Interviewer: The target is the ubiquinol-cytochrome c reductase iron-sulfur subunit.

Target sequence: MADSVKLEEPNTGVEQGRRDFLYIATGAFGALGVGVGVWPLIDQMNPDASVKALASIEVDISTVGEGESLTVNWRGKPVFIRHRTAAEIQASVDTPLSELKDPQTDAERAEKPEWLIMVGVCTHLGCIPLGEAGEYNGWFCPCHNSAYDTAGRIRKGPAPLNMEIPEYEFLSDTKIKIG

Starting nanobody, numbered sequentially: QVQLQESGGGLVQAGGSLTLSCAVSGLTSRIDPMGWFRQAPGKEREFVAAIRWSDGGAYYTDSVKGRFTISRDNAKNTVFLQMNSLKPEDTAVYYCAAKIAIPLSGNGAILYKRYWGQGTQVTVSS

Predicted starting complex, target first:
């Protein structure tokens, strides 16, 4: 009968069963440790309103004039809030879906056309794009030259997807809740 | 008030070179980043090149890579665009642009405002 808790680390095959048990026990403990460490992050991502309410932010957008951008921190990530110009909105609306690598309409990405709210993280490897830059006058990620349009939709380069639109709502004409 | 002053535009033959410069005055906050746009007649303004102020990282639209070089002088808040091997298609009004980062209270908020110069004409004759 093996005493499993404080086993020495065998280096030979003579105690194969105890070594195998130690590997299984170590793996099980490691899996449990990872689960406990990761679980709070996963639980924050679940639709449990009590955890998500603690992670949400309210943002005053009254200072963001037309053609200006605000960046805020939310859940350790930048969120871009842009007060789009009419030309930027029209460029997005006028782009046929057949030209998009990840098709979405402008209306699917912006509840109010003048306000684009998105997670400012390039979908390739997570670099932070530069706004009002690149061939499509939207965002340009300098790490690997991904170019996004005025709705943050991927048009050129290695990024596979549009920049993420977070859950958000307008609380008033001057305030949004993100998360 | 933040003001951008461009210089260095003009007329040049195809294959020639020009250097544009742009100095920023009136700063009350940090630059982040600075660059150049251009607008040909009847076309929308398009991105040309930018430089990130923190590390000097330079970025170019595809049509100018290998021909144009952006650089900066941190002490003078000045950006330069060296334009070599110029083509008639490079003919445009070139605008300097700078984004100014304004920290706000709450949520780590940073407001970015873009300021433009008045533009300088670059004409490349064939």
């Amino acid at each position: 009968m093996a005493d499993s808790v404080k086993l020495e680390e065998p280096n030979t095959g003579v105690e194969q069963g105890r070594r195998d048990f130690l590997y299984i026990a170590t793996g099980a403990f490691g899996a449990l440790g990872v689960g406990v460490g990761v679980w709070p992050l996963i639980d924050q991502m679940n639709p449990d309103a009590s955890v998500k309410a603690l992670a949400s932010i309210e943002v005053d957008i009254s200072t963001v004039g037309e053609g200006e951008s605000l960046t805020v921190n939310w859940r350790g990530k930048p969120v871009f809030i842009r007060h789009r110009t009419a030309a930027e909105i029209q460029a997005s609306v006028d782009t046929p879906l057949s030209e998009l690598k990840d098709p979405q309409t402008d209306a699917e990405r912006a509840e109010k056309p003048e306000w684009l709210i998105m997670v400012g993280v390039c979908t390739h490897l997570g670099c932070i794009p530069l706004g009002e830059a690149g061939e499509y006058n939207g965002w340009f990620c300098p790490c690997h030259n991904s170019a996004y349009d005025t709705a943050g939709r991927i048009r050129k380069g290695p990024a596979p997807l549009n920049m993420e639109i977070p859950e958000y709502e307008f609380l008033s004409d001057t305030k949004i809740k993100i998360g | 008030q933040v003001q951008l002053q461009e210089s260095g535009g003009g007329l040049v033959q195809a294959g020639g070179s020009l250097t544009l410069s742009c100095a920023v005055s009136g700063l009350t906050s940090r630059i982040d980043p600075m660059g150049w746009f251009r607008q040909a007649p009847g076309k929308e303004r398009e991105f040309v090149a930018a430089i990130r102020w923190s590390d000097g990282g330079a970025y170019y639209t595809d049509s100018v890579k290998g021909r144009f070089t952006i650089s900066r002088d941190n002490a003078k808040n000045t950006v330069f665009l060296q334009m070599n091997s110029l083509k008639p298609e490079d003919t445009a009004v070139y605008y300097c642009a700078a984004k100014i980062a304004i920290p706000l209270s709450g949520n780590g908020a940073i407001l970015y405002k873009r300021y433009w110069g008045q533009g300088t004409q670059v004409t490349v004759s064939s």

Designer: No binder here has been made or tested; all structures and binding effects are predictions.

Interviewer: In the binder's CDR3, Asn107 packs against the target's Ile57 and hydrogen-bonds to the backbones of Glu58 and Asn73, while Leu111 meets target Val64. What do Asn107 to Tyr and Leu111 to Met do?

Designer: They sharply impair predicted binding. The pose shifts, Tyr107 loses the Glu58 bond, and Met111 reaches Thr63 as well as Val64. Either substitution could be responsible.

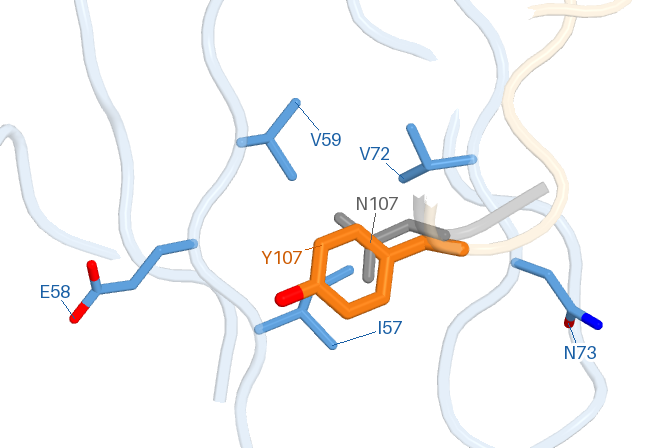
Asn107 to Tyr near target Ile57, Glu58 and Asn73, with the old side chain gray, the new orange and target residues blue. The close-ups each come from a single predicted structure, whose polar contacts are dashed; the text follows the consensus of the predictions, so the two can differ.

Interviewer: Neighbouring Ile110 pairs its backbone with target Thr71. Is binding enhanced by Ile110 to Arg with Leu111 to Ile?

Designer: No, predicted binding is greatly diminished. No reliable pose emerges, so the cause is uncertain; added charge or altered branching may disturb the pairing.

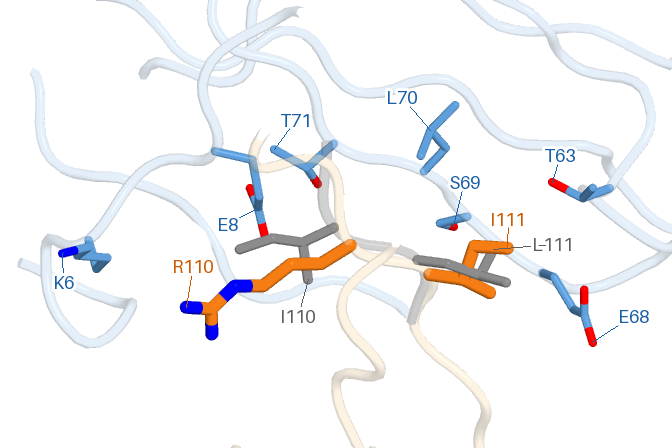
Ile110 to Arg and Leu111 to Ile, with target Ser69, Leu70 and Thr71.

Interviewer: CDR2's Arg52 grazes target Pro142, and CDR3's Arg114 salt-bridges and hydrogen-bonds to Glu132. Is Arg52 to Ser with Arg114 to Gly a gain-of-binding mutant?

Designer: No, it is predicted to lose binding. The pose moves and neither new residue holds a contact. Releasing Glu132 plausibly contributes.

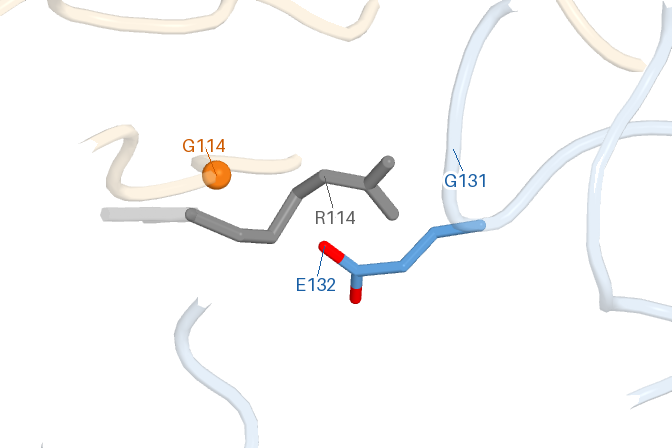
Arg114 to Gly beside target Gly131 and Glu132.

Interviewer: CDR2's Tyr59 rests on target Leu130, Phe140 and Pro142; CDR3's Leu104 brushes Thr63 and Leu70. Explain the effect of Tyr59 to His with Leu104 to Asp.

Designer: Modelled binding falls steeply. His59 retains only Pro142, Asp104 has no stable partner, and the shifted pose loses backbone bonds to target Gly131 and Asn73. Both replacements probably suit their greasy surroundings poorly.

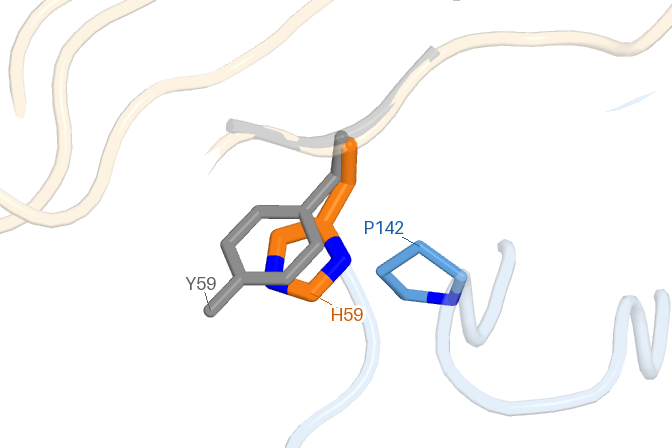
Tyr59 to His, with target Pro142.

Interviewer: In CDR3, Lys99 bonds to target Gly131's backbone, and Tyr112 pairs with Ser69. Do Lys99 to Gly, Leu104 to Met and Tyr112 to Phe enhance binding?

Designer: No, computed binding is diminished. Phe112 keeps the pairing and Met104 packs against Thr63, but the nanobody docks differently. Losing the Gly131 bond may matter.

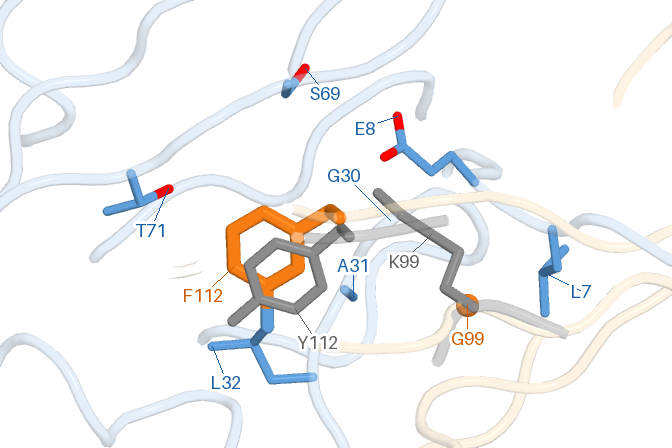
Tyr112 to Phe and Lys99 to Gly, with target Ala31, Ser69 and Thr71.

Interviewer: CDR3's Gly108 lightly touches target Thr71, Val72 and Asn73. Does Asn107 to Phe with Gly108 to Tyr gain binding?

Designer: No, a heavy loss is predicted. In a different pose, Phe107 loses its contacts and Tyr108 takes over the Asn73 bond. The loop may need glycine's flexibility.

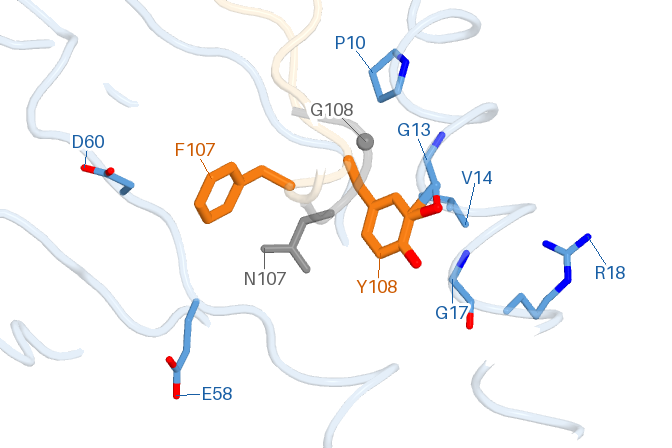
Gly108 to Tyr and Asn107 to Phe, with target Arg18, Glu58 and Asp60.

Interviewer: CDR2's Ala58 has no regular target contact. What does Ala58 to Thr with Asn107 to Gly do?

Designer: It strongly impairs predicted binding. The pose shifts and neither residue engages the target. Glycine leaves no side chain to cover target Ile57, a likely cost.

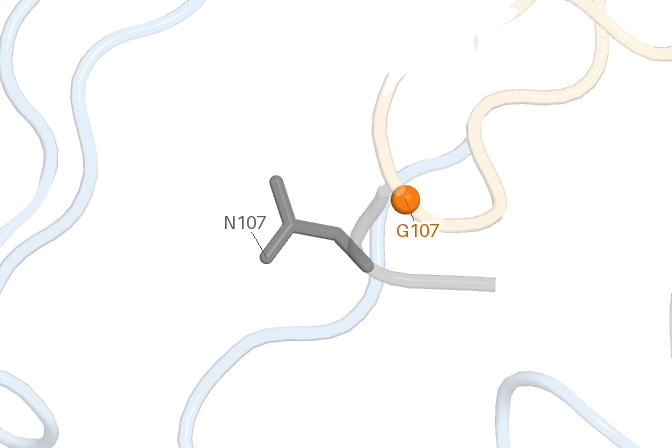
Asn107 to Gly, with no target residue near enough to draw.

Interviewer: The binder's Gly57, in CDR2, also lacks a partner. Is binding enhanced by Gly57 to Ser with Asn107 to Tyr?

Designer: Yes, predicted binding is enhanced, making this the current lead. Tyr107 keeps the target's Ile57 and Asn73, while Ser57 makes no lasting contact. The same tyrosine fared badly alongside Met111, which casts suspicion on that methionine, though serine might instead help indirectly.

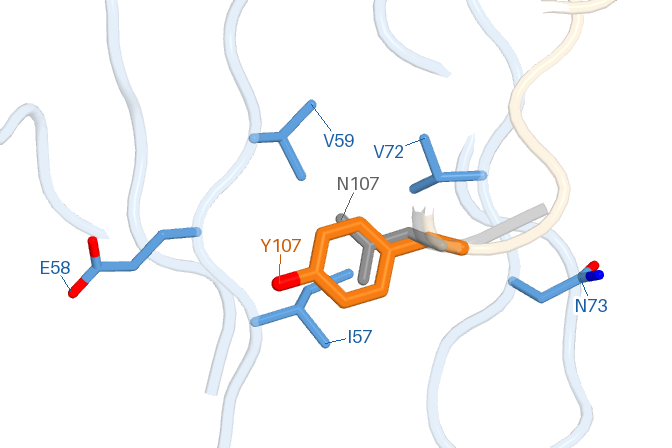
Asn107 to Tyr beside target Ile57, Glu58 and Asn73.

Interviewer: CDR1's Pro33 has no consistent contact, and Arg114 still holds target Glu132. Is Pro33 to Val with Arg114 to Ser a gain?

Designer: Yes, it gains modelled binding and becomes the current lead. Val33 just reaches target Leu130, and Ser114 hydrogen-bonds to Glu132. The salt bridge appears dispensable when a hydroxyl takes over, something glycine could not offer.

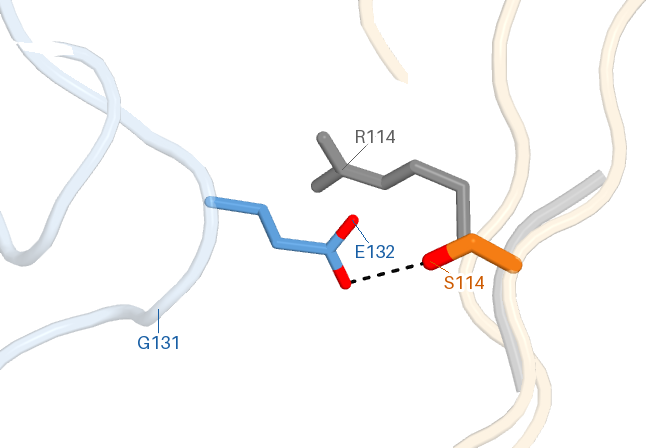
Arg114 to Ser beside target Gly131 and Glu132.

Interviewer: Tyr59 covers the target's Leu130 patch, Leu111 meets Val64, and Ser114 bonds to Glu132. Explain what Tyr59 to Asp, Leu111 to Lys and Ser114 to Thr do.

Designer: They severely impair predicted binding. Thr114 keeps its bond, and Lys111 trades Val64 for a Glu68 salt bridge and a bond to Thr63's backbone. Asp59 leaves its patch. The polar gains apparently cannot replace hydrophobic packing.

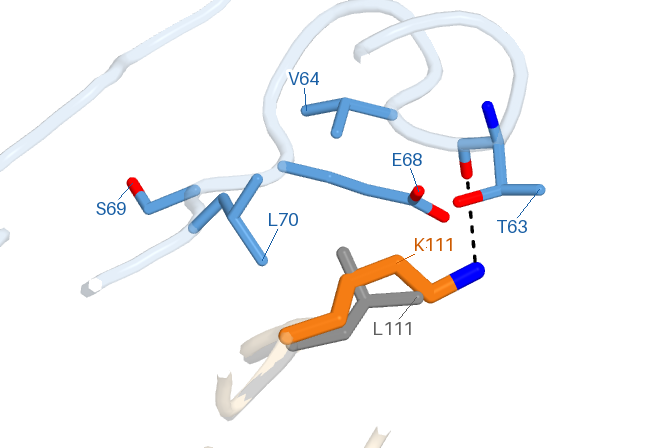
Leu111 to Lys near target Thr63, Val64 and Glu68.

Interviewer: Tyr107 holds target Ile57 and Asn73, and Gly108 skims Thr71 and Asn73. Does Tyr107 to Ser with Gly108 to Pro enhance binding?

Designer: No, it is expected to be much weaker. Ser107 loses both contacts, although binder Ala109 now packs against target Leu70. Serine may be too small, or proline too rigid.

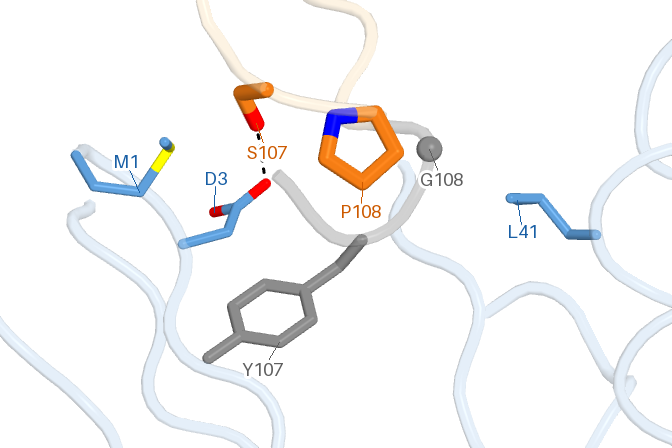
Tyr107 to Ser and Gly108 to Pro, with target Met1, Asp3 and Leu41.

Interviewer: Unlike Tyr59 on its hydrophobic patch, CDR2's Asp55 and CDR3's Ile100 have no persistent partners. Do Asp55 to Gly, Tyr59 to Leu and Ile100 to Val gain binding?

Designer: Yes, a gain is predicted, and all three enter the current lead. Leu59 preserves packing on target Leu130, Phe140 and Pro142, and the binder's framework Phe47 now reaches Phe140. The patch seems to need hydrophobicity rather than a ring, though Gly55 and Val100 could contribute without touching the target.

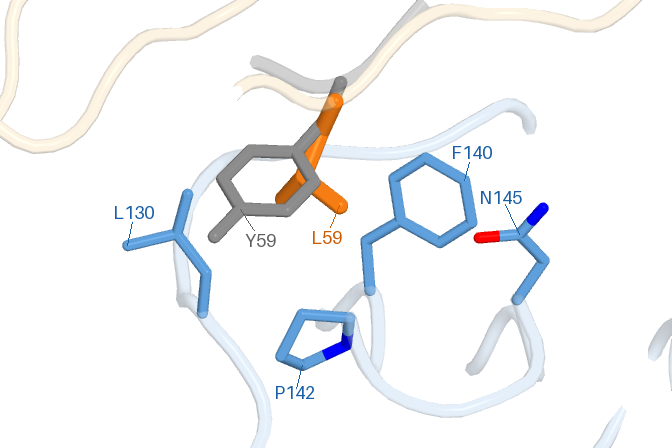
Tyr59 to Leu against target Leu130, Phe140 and Pro142.

Interviewer: Val33 now packs against target Leu130, and Tyr107 against Ile57. What do Val33 to Leu and Tyr107 to Gln do?

Designer: Computed binding drops sharply. Both new residues only graze their partners, the Asn73 backbone bond disappears, and Leu59 loses Leu130. The larger Leu33 may crowd that patch, while glutamine may cover Ile57 poorly.

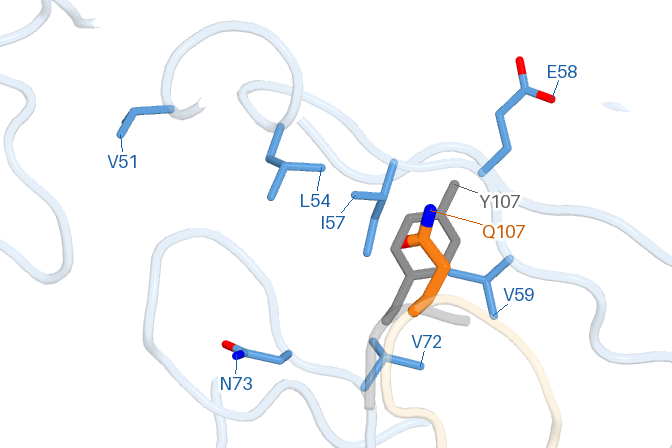
Tyr107 to Gln near target Ile57 and Asn73.

Interviewer: Ile110 still pairs with target Thr71, and Leu111 rests on Val64. Is binding enhanced by Ile110 to Gln with Leu111 to Tyr?

Designer: No, it is predicted to be far weaker. Without a trustworthy pose, contacts cannot explain why, but both mutants altering this pair fare badly.

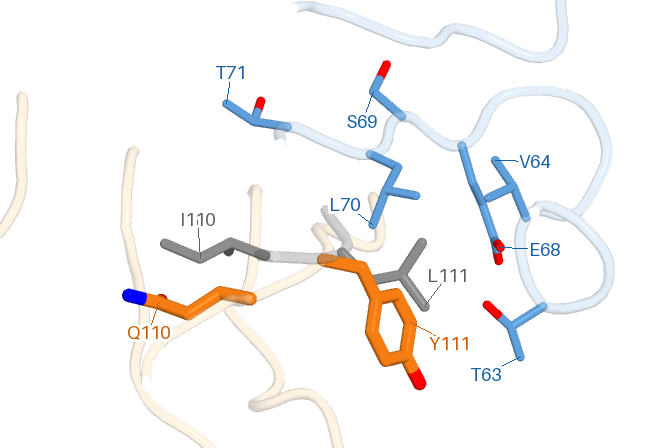
Leu111 to Tyr and Ile110 to Gln, with target Val64, Ser69 and Thr71.

Interviewer: Gly108 lies by target Thr71 and Asn73, and CDR3's Lys113 salt-bridges to Glu68. Is Gly108 to Leu with Lys113 to Arg a gain?

Designer: No, a large loss is predicted. Arg113 keeps the bridge, and Leu108 packs against and bonds to Asn73, so these contacts don't explain it. Loop strain from replacing glycine is possible.

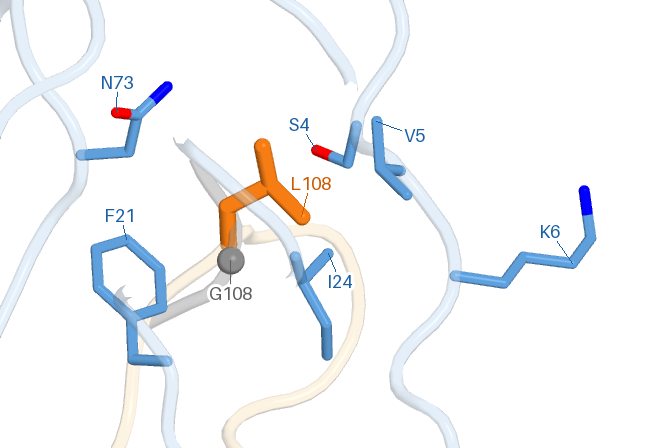
Gly108 to Leu, with target Lys6, Phe21 and Asn73.

Interviewer: Which design is best overall?

Designer: The current lead, carrying Val33, Gly55, Ser57, Leu59, Val100, Tyr107 and Ser114. Its predicted binding far exceeds the starting nanobody's, with a confidently modelled interface.

Final sequence: QVQLQESGGGLVQAGGSLTLSCAVSGLTSRIDVMGWFRQAPGKEREFVAAIRWSGGSALYTDSVKGRFTISRDNAKNTVFLQMNSLKPEDTAVYYCAAKVAIPLSGYGAILYKSYWGQGTQVTVSS

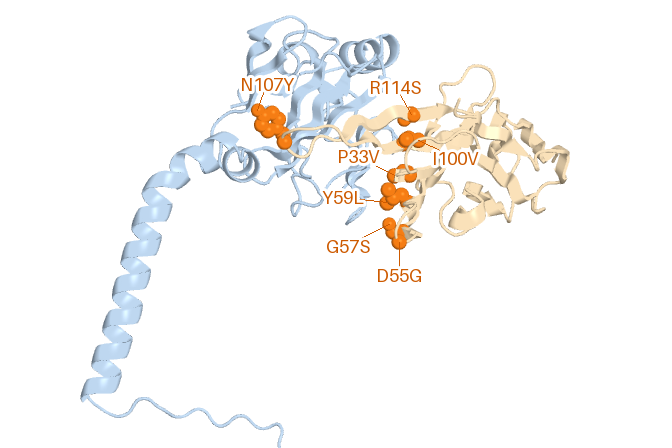
The final complex, with the target pale blue, the binder pale orange and substituted side chains as orange spheres.

Interviewer: What does this target want from a binder?

Designer: The predictions favor a CDR3 whose residues 107, 110 and 112 pair backbones with the target strand at Asn73, Thr71 and Ser69, with Tyr107 covering Ile57 and Leu111 on Val64. They also favor hydrophobic Val33, Phe47 and Leu59 on the target's Leu130, Phe140 and Pro142 patch. Polar links complete the interface: binder Lys99 to Gly131, Lys113 to Glu68, Ser114 to Glu132, and framework Asp62 to Lys156.

They disfavor His or Asp at binder position 59, very small residues at 107, and replacing Gly108, Ile110 or Leu111. Because substitutions always come in groups, these preferences remain inferences.